The site considered here, on an 8-oxo-dGTP diphosphatase from Alphaproteobacteria, posed a problem of mixed chemistry. Its strands exposed nonpolar side chains among lysines, glutamates and asparagines, so a binder had to cover an oily surface while accommodating the polar groups around it. The starting design was a helical minibinder of 91 residues.

Target sequence: MIDVVAAVIKKNNKYLITQRNRNKHFAFHWEFPGGKVDKDESFEKALKREIHEELSININIIMKIASEKFKDEIINVNVHYFLCEKLDEDIILSEHEDMKWVLKKDLINFQLAPGDSKIVKHL

Starting binder sequence: MSAEIKRKLDNLLRKLKQKLQEALNELDDDEEGASGEDAAEVLERLYKIYIKMEDQVAELFDEDDEDYLDRFMEALWRLFRRGIDELRKKQ

Here is the predicted structure of the unmutated complex.
Amino acid sequence: MIDVVAAVIKKNNKYLITQRNRNKHFAFHWEFPGGKVDKDESFEKALKREIHEELSININIIMKIASEKFKDEIINVNVHYFLCEKLDEDIILSEHEDMKWVLKKDLINFQLAPGDSKIVKHL
Amino acid sequence: MSAEIKRKLDNLLRKLKQKLQEALNELDDDEEGASGEDAAEVLERLYKIYIKMEDQVAELFDEDDEDYLDRFMEALWRLFRRGIDELRKKQ
């Protein structure tokens, strides 16, 4: 089972979701951005690294929200979700197809990756 | 916007301020003995209180009041975030 970190980036009552690219498992599903934790790397360090690589921004990590496990024939992950805020910078996507700032009530209108859909109850 | 809604919103802000102050006082009393797990439990409880308040605010508005809703939500978020930052400094 692999540890993954994900950033729930919040601005007021809106959340940033990003769309997975065509080469990913669950291609074109929406997600809270993040990635795998490297060996001997803390969750917070991994999250800042992944968000900088993927979105070209720095984040302030406020607190952990929850962890959610997901397993299928390809992956077996435990995803750790952190409440974050963006430090004032423009977002530049390096690998995602798209991004959107979405109200909590409107998250159900997006096809979220499995696991990520479970986190909505904590938002 | 009606006076009743403004009163409910003011009550929510006052309640959040009170909960944040109570949490700060709790951590101050136990600061030398406090563990990261105790602080994490306090933060988690405050987050759940805050999220419940967001839902209550969202239910008070319709589409015609979005500008006021946005401004109030920003104020509520700023109060929460600053409170959490202060609590994390106590760890």

All structures and binding outcomes below were predicted computationally, and none was measured in an assay.

The binder presented its second and third helices to the target. Helix 2 lay against target Met63, Ile65 and Leu123 and reached Lys10 and Lys104, while helix 3 ran past target Asn13, Leu83, Glu85 and Ile62 toward Glu44. Each variant was made from, and compared with, the best design so far, called the incumbent. Mutations always refer to the binder.

## Variant 1: E44H

E44H was a neutral change for predicted binding. Binder Glu44, on helix 2, only grazed target Met63, and histidine grazed Met63 and Ile65. Such marginal contact probably gave the exchange of a carboxylate for a ring little to act on. The starting design remained the incumbent.

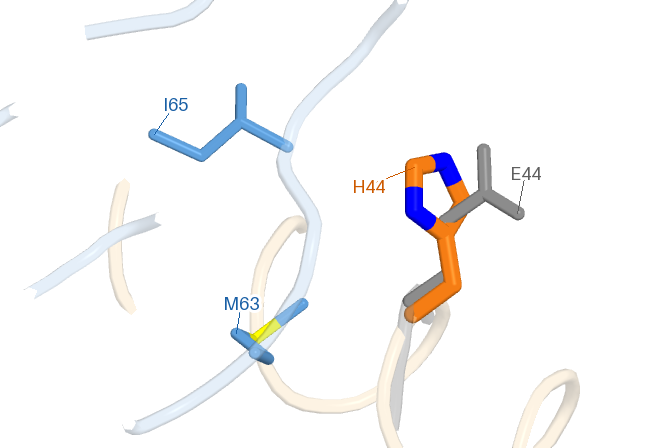
E44H beside target Met63 and Ile65, with the old side chain in gray, the new one in orange and target residues in blue. These views use one predicted model apiece and draw its polar contacts as dashes; the discussion ignores those that don't recur across predictions.

## Variant 2: Y47L

The essential effect of Y47L was to strengthen the predicted interaction greatly. Tyr47, on helix 2, had packed against target Met63, Ile65 and Leu83 and hydrogen-bonded to the backbone of His122. Leucine retained only the Met63 contact, while binder Trp77 gained packing against target Glu85.

A tally of contacts would not have anticipated this result. One interpretation is that the smaller, purely nonpolar side chain suited the hydrophobic patch and let the helices settle more comfortably. This variant became the incumbent.

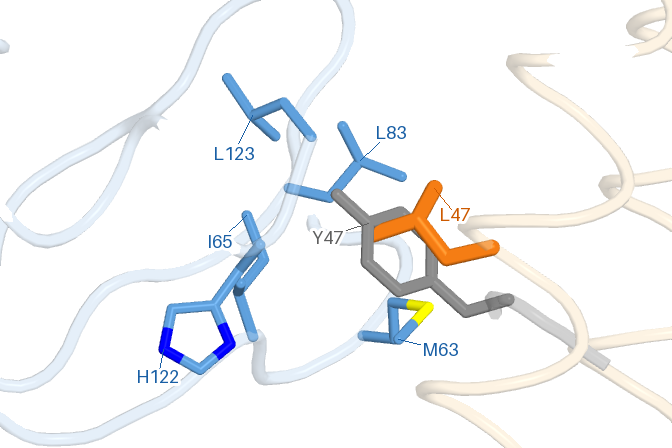
Y47L among target Met63, Ile65, Leu83, His122 and Leu123.

## Variant 3: E54A + W77Y

E54A + W77Y pushed predicted binding sharply downward, and the variant could not be placed reliably on the target. On helix 2, Glu54 had formed a salt bridge with target Lys10 and rested against Asn13. On helix 3, Trp77 had covered target Ile62, Leu83 and Glu85, also hydrogen-bonding to the last. Alanine removed a charge and tyrosine offered a smaller ring, so either could have been responsible. The pair was discarded.

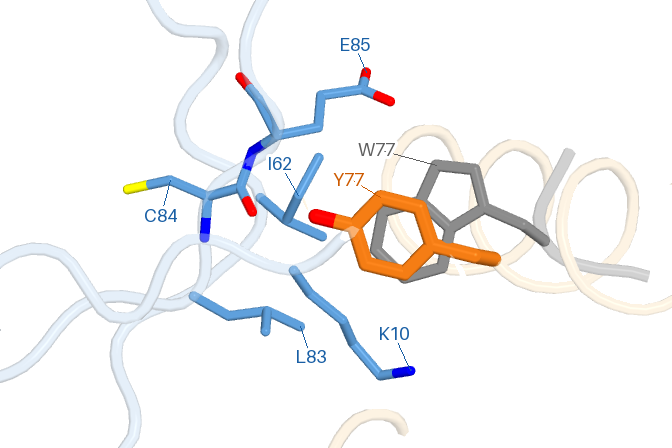
W77Y, with the variant laid onto the earlier pose, near target Lys10, Ile62, Leu83 and Glu85.

## Variant 4: D70N

Under D70N, predicted affinity held steady. Asp70, on helix 3, made only glancing contact with Asn12 in a target loop, as did the similarly sized asparagine. The negative charge appeared dispensable here, and the incumbent stood.

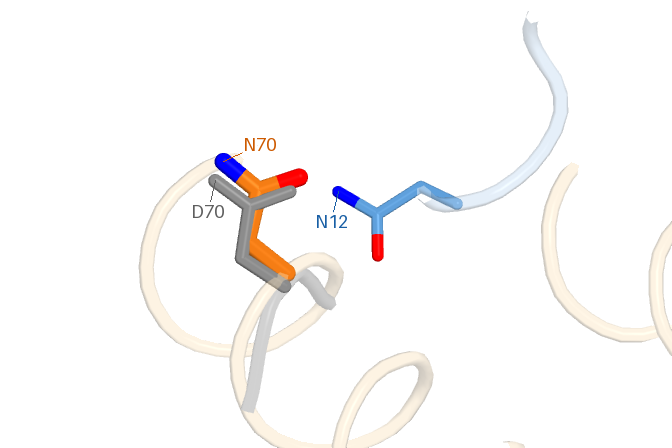
D70N next to target Asn12.

## Variant 5: E44T

E44T yielded a binder predicted to hold the target about as firmly as the incumbent did. Binder Glu44 had brushed target Met63 and His122, whereas the shorter threonine brushed Met63, Lys64 and Ile65. Trading one set of light contacts for another evidently mattered little, and the mutation was not retained.

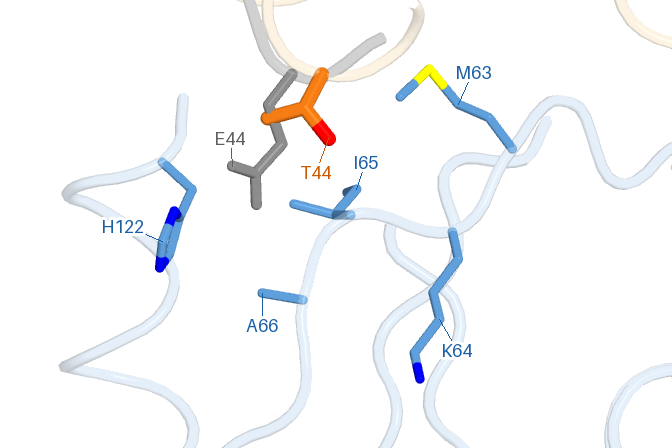
E44T with target Met63, Lys64, Ile65 and His122.

## Variant 6: D55N

The consequence of D55N was a lower predicted affinity. Asp55, on helix 2, had formed a salt bridge with target Lys104, but asparagine found no lasting partner. Because an amide preserves the shape of aspartate while removing its charge, the loss pointed to the ion pair itself. Asp55 was kept.

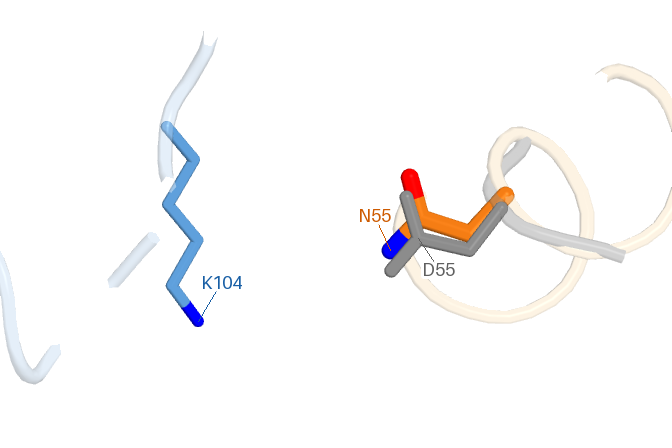
D55N opposite target Lys104.

## Variant 7: E44W + Y50E

E44W + Y50E amounted to a large loss in predicted binding, with no dependable model of the complex. Both positions, on helix 2, had been in only slight contact, Glu44 with target Met63 and His122, and Tyr50 with target Lys10. Tryptophan may have been too bulky, or glutamate may have removed useful aromatic surface and placed a like charge near binder Glu54. The causes could not be separated, and neither mutation was kept.

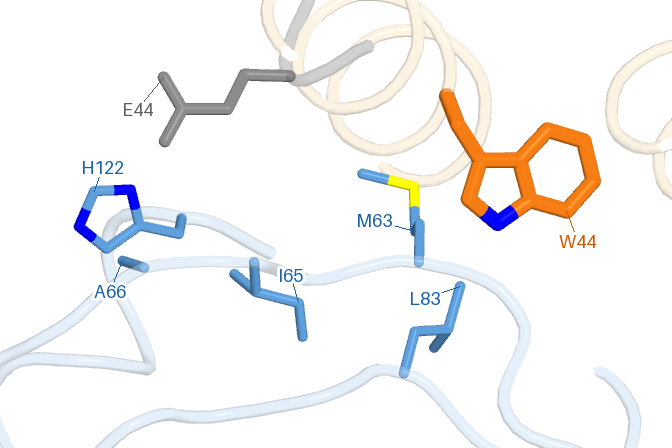
E44W, with the variant laid onto the earlier pose, near target Met63, Ile65, Leu83 and His122.

## Variant 8: F80V

The notable feature of F80V was that it severely weakened the predicted interaction. Phe80, on helix 3, had only skimmed target Met63 and Leu83, yet with valine no credible bound arrangement emerged. Those contacts did not explain so large an effect. The ring may have supported the binder's own core, which a small, β-branched valine would fill poorly. Phe80 stayed.

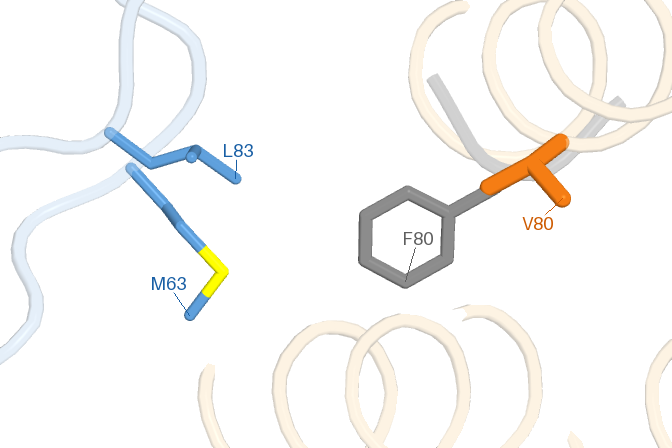
F80V beside target Met63 and Leu83.

## Variant 9: M73R + R88K

M73R + R88K moved predicted binding downward. On helix 3, Met73 had packed against target Asn12, whereas arginine lay against Asn13, and binder Glu54 lost its own contact with that residue. Farther along the helix, Lys88 preserved the hydrogen bonds of Arg88 to the backbone of target Ile61 and Ile62 but lost the salt bridge with target Glu44. Either disturbance could have caused the decline, and the incumbent was retained.

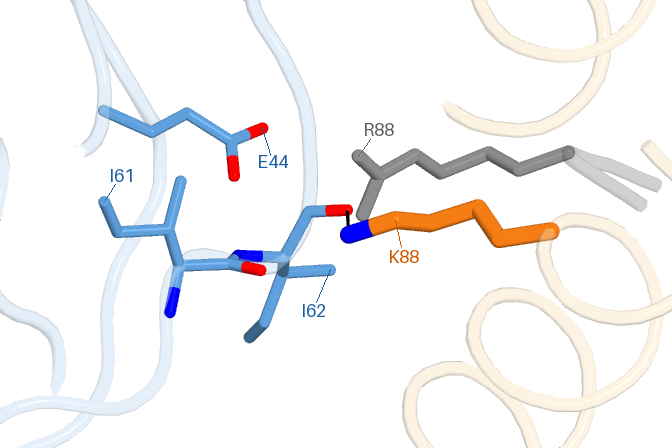
R88K near target Glu44, Ile61 and Ile62.

## Variant 10: L47T + E54Q

Under L47T + E54Q, predicted affinity fell steeply, leaving no trustworthy placement of the binder. Threonine put a shorter, more polar group where Leu47 had packed against target Met63. Glutamine removed the charge with which Glu54 had paired with target Lys10. A hydrophobic contact and an ionic one were thus compromised together, so neither could be singled out. Both mutations were dropped.

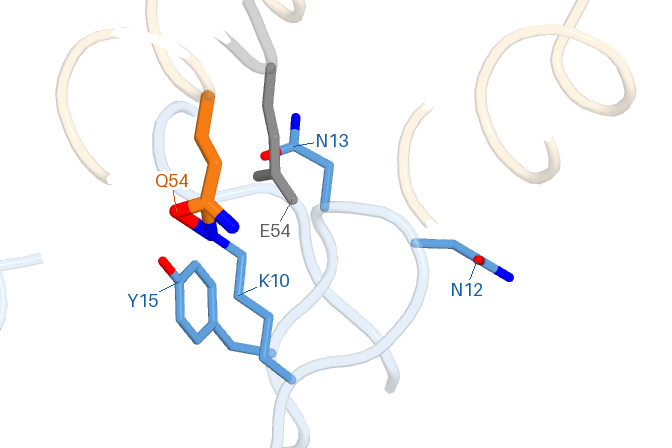
E54Q with target Lys10, Asn12, Asn13 and Tyr15.

## Variant 11: D70E

D70E gave a binder whose predicted grip matched the incumbent's. The longer glutamate, like aspartate, merely grazed target Asn12, and new packing of binder Leu47 against target Ile65 brought no evident benefit. Position 70 seemed as indifferent to length as to charge, and it remained aspartate.

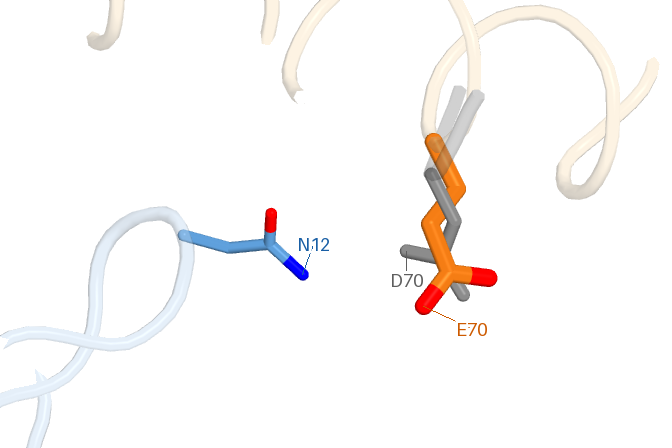
D70E next to target Asn12.

## Variant 12: S35T + R88K

The result of S35T + R88K was essentially unchanged predicted affinity. Position 35, in a binder loop, had no persistent target contact as either serine or threonine. Lys88 still hydrogen-bonded to the backbone of target Ile62, but the Ile61 bond and the salt bridge with target Glu44 were gone. This tolerance suggested, without proving, that M73R had been the more damaging mutation in variant 9. The incumbent stood.

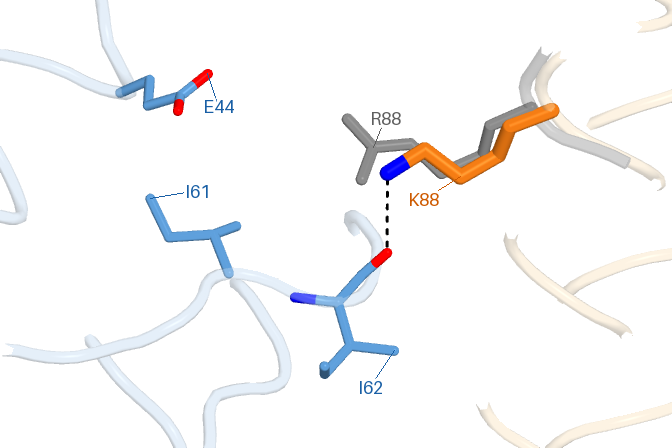
R88K facing target Glu44, Ile61 and Ile62.

## Variant 13: L43M + D55P

L43M + D55P proved a major loss for predicted binding, and the variant found no convincing position on the target. Leu43, on helix 2, had only brushed target Met63. Proline at position 55 removed the carboxylate that paired with target Lys104 and, lacking a backbone NH, probably distorted the helix as well. It was the likelier cause, although methionine was not tested alone. Neither was carried forward.

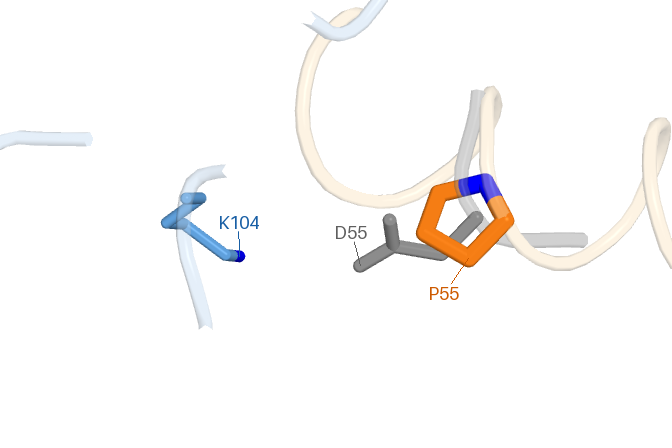
D55P, with the variant laid onto the earlier pose, opposite target Lys104.

## Variant 14: L43I + E74V

The chief effect of L43I + E74V was a much weaker predicted interaction. Ile43 packed more closely on target Met63 than leucine had, and Val74, on helix 3, grazed target Asn12 just as glutamate had. The losses lay elsewhere on helix 3: Trp77 no longer packed on target Glu85, Ile84 left target Ile62, and Arg88 lost its salt bridge with target Glu44. Both new residues were β-branched, a shape that helices accommodate less readily, and either may have shifted the binding face. The pair was rejected.

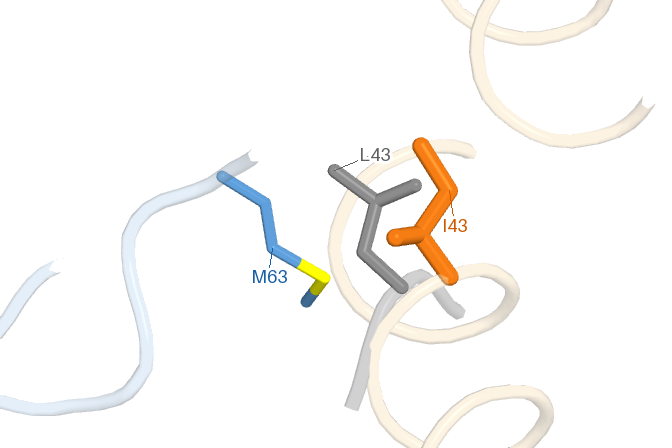
L43I against target Met63.

## Variant 15: E44Y + D70Q

E44Y + D70Q moved predicted binding in neither direction. Binder Tyr44 packed against target His122 and hydrogen-bonded to it, where glutamate had made only passing contact. Gln70 still grazed target Asn12, and binder Leu47 gained packing on target Ile65. The added contacts may have been too peripheral to contribute much, and the incumbent was unchanged.

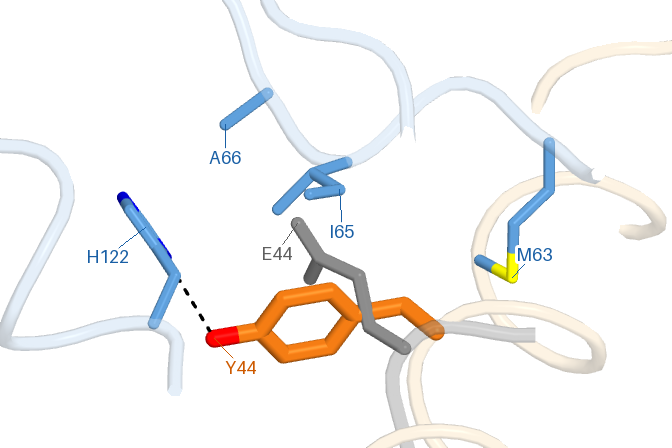
E44Y with target Met63, Ile65 and His122.

## Variant 16: E54Q

Under E54Q, predicted affinity dropped sharply. Glutamine gave up the salt bridge with target Lys10 and the packing on Asn13, instead hydrogen-bonding to the backbone of target Leu123. The interface rearranged: binder Tyr50 hydrogen-bonded to target Lys10, Ile51 packed on target His122, and Met73 lost target Asn12.

Since glutamine is nearly the same size as glutamate, the charge probably held the binder in register. Its removal could also have sufficed to explain variants 3 and 10. Glu54 was kept.

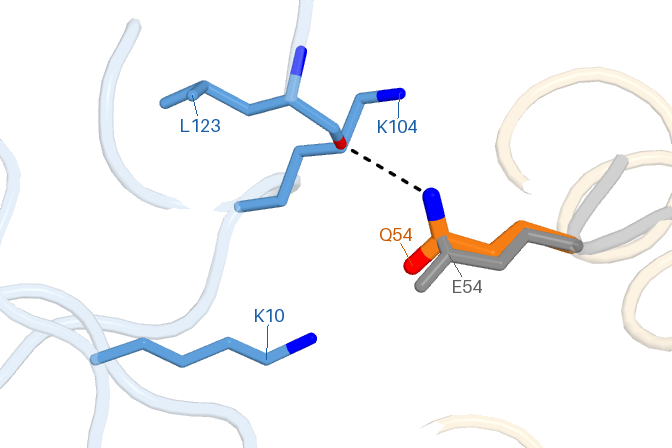
E54Q, with the old binder laid onto the new pose, near target Lys10, Lys104 and Leu123.

## Variant 17: E44H + D85E

E44H + D85E produced a binder predicted to hold the target more firmly than the incumbent did. Binder His44 lightly touched target Met63 and Ile65, where glutamate had touched Met63 and His122. On helix 3, binder Asp85 had lacked a steady partner, while the longer glutamate just reached target Asn60. Leu47 gained packing on target Ile65, and Arg88 lost its hydrogen bond to the backbone of target Ile61.

These small shifts did not clearly explain the gain, especially as the Ile65 contact had also appeared in neutral variants. E44H alone had been neutral, but in a binder still carrying Tyr47, so neither mutation could be given sole credit. Both entered the new incumbent.

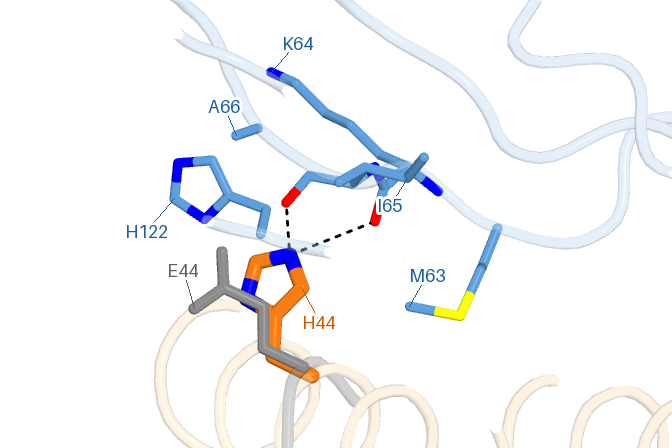
E44H beside target Met63, Lys64, Ile65 and His122.

## Variant 18: D67P

D67P left predicted affinity where it was. Neither aspartate nor proline made sustained contact with the target. Position 67 lay near the start of helix 3, where proline is generally easier to accommodate than in mid-helix. The mutation was not adopted.

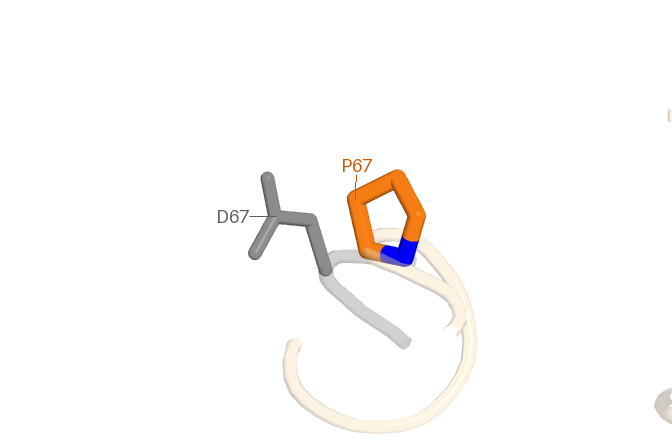
D67P, with no target residue close enough to be drawn.

## Variant 19: M73Y

M73Y made no appreciable difference to predicted binding. Tyrosine reproduced the packing of Met73 against target Asn12 and Asn13 and added a hydrogen bond to Asn13. On an exposed loop, such a bond may do little more than replace one to water. The incumbent kept its methionine.

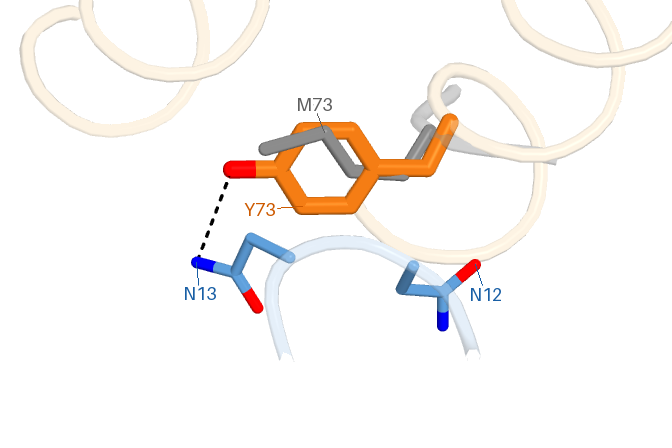
M73Y against target Asn12 and Asn13.

## The resulting design and its site

The best design overall was variant 17, which carried E44H + Y47L + D85E. It was predicted to bind far better than the starting design, and its interface was modelled with confidence.

Final binder sequence: MSAEIKRKLDNLLRKLKQKLQEALNELDDDEEGASGEDAAEVLHRLLKIYIKMEDQVAELFDEDDEDYLDRFMEALWRLFRRGIEELRKKQ

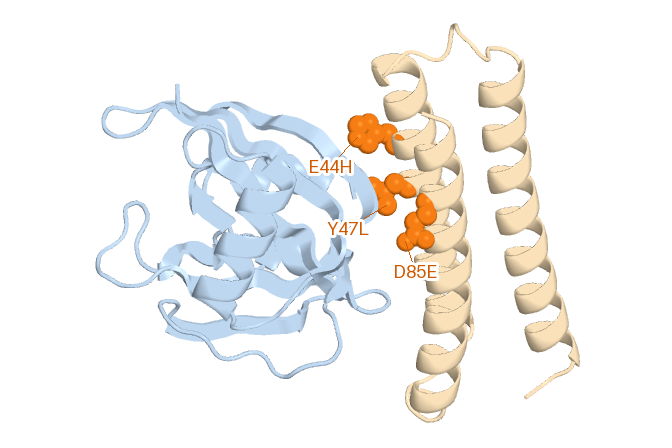
The final complex, with the target in pale blue, the binder in pale orange and the side chains that differ from the start as orange spheres.

The predictions favored a nonpolar center bordered by well-placed charges. Over target Met63 and Ile65, binder position 47 was much better served by leucine than by tyrosine. Trp77 and Ile84 covered the neighboring surface around target Ile62 and Leu83, and Ile51 lay against target Lys104 and Leu123, although their individual contributions were not isolated. Phe80 needed more than a valine despite its slight contact.

The clearest polar preferences were for carboxylates at binder positions 54 and 55, opposite target Lys10 and Lys104. On helix 3, Arg81 paired with target Glu85 and Arg88 with target Glu44, though the latter bridge appeared expendable. Position 73 accepted methionine or tyrosine against the asparagine loop. Positions 44 and 70 tolerated several polar side chains, with His44 and binder Glu85 favored as a pair.

The predictions argued most directly against neutralizing Glu54 or Asp55 and against shrinking Phe80. With less certainty, because the mutations came in pairs, they also disfavored proline within helix 2, arginine at position 73, β-branched residues at positions 43, 47 and 74, and tryptophan at 44 combined with glutamate at 50.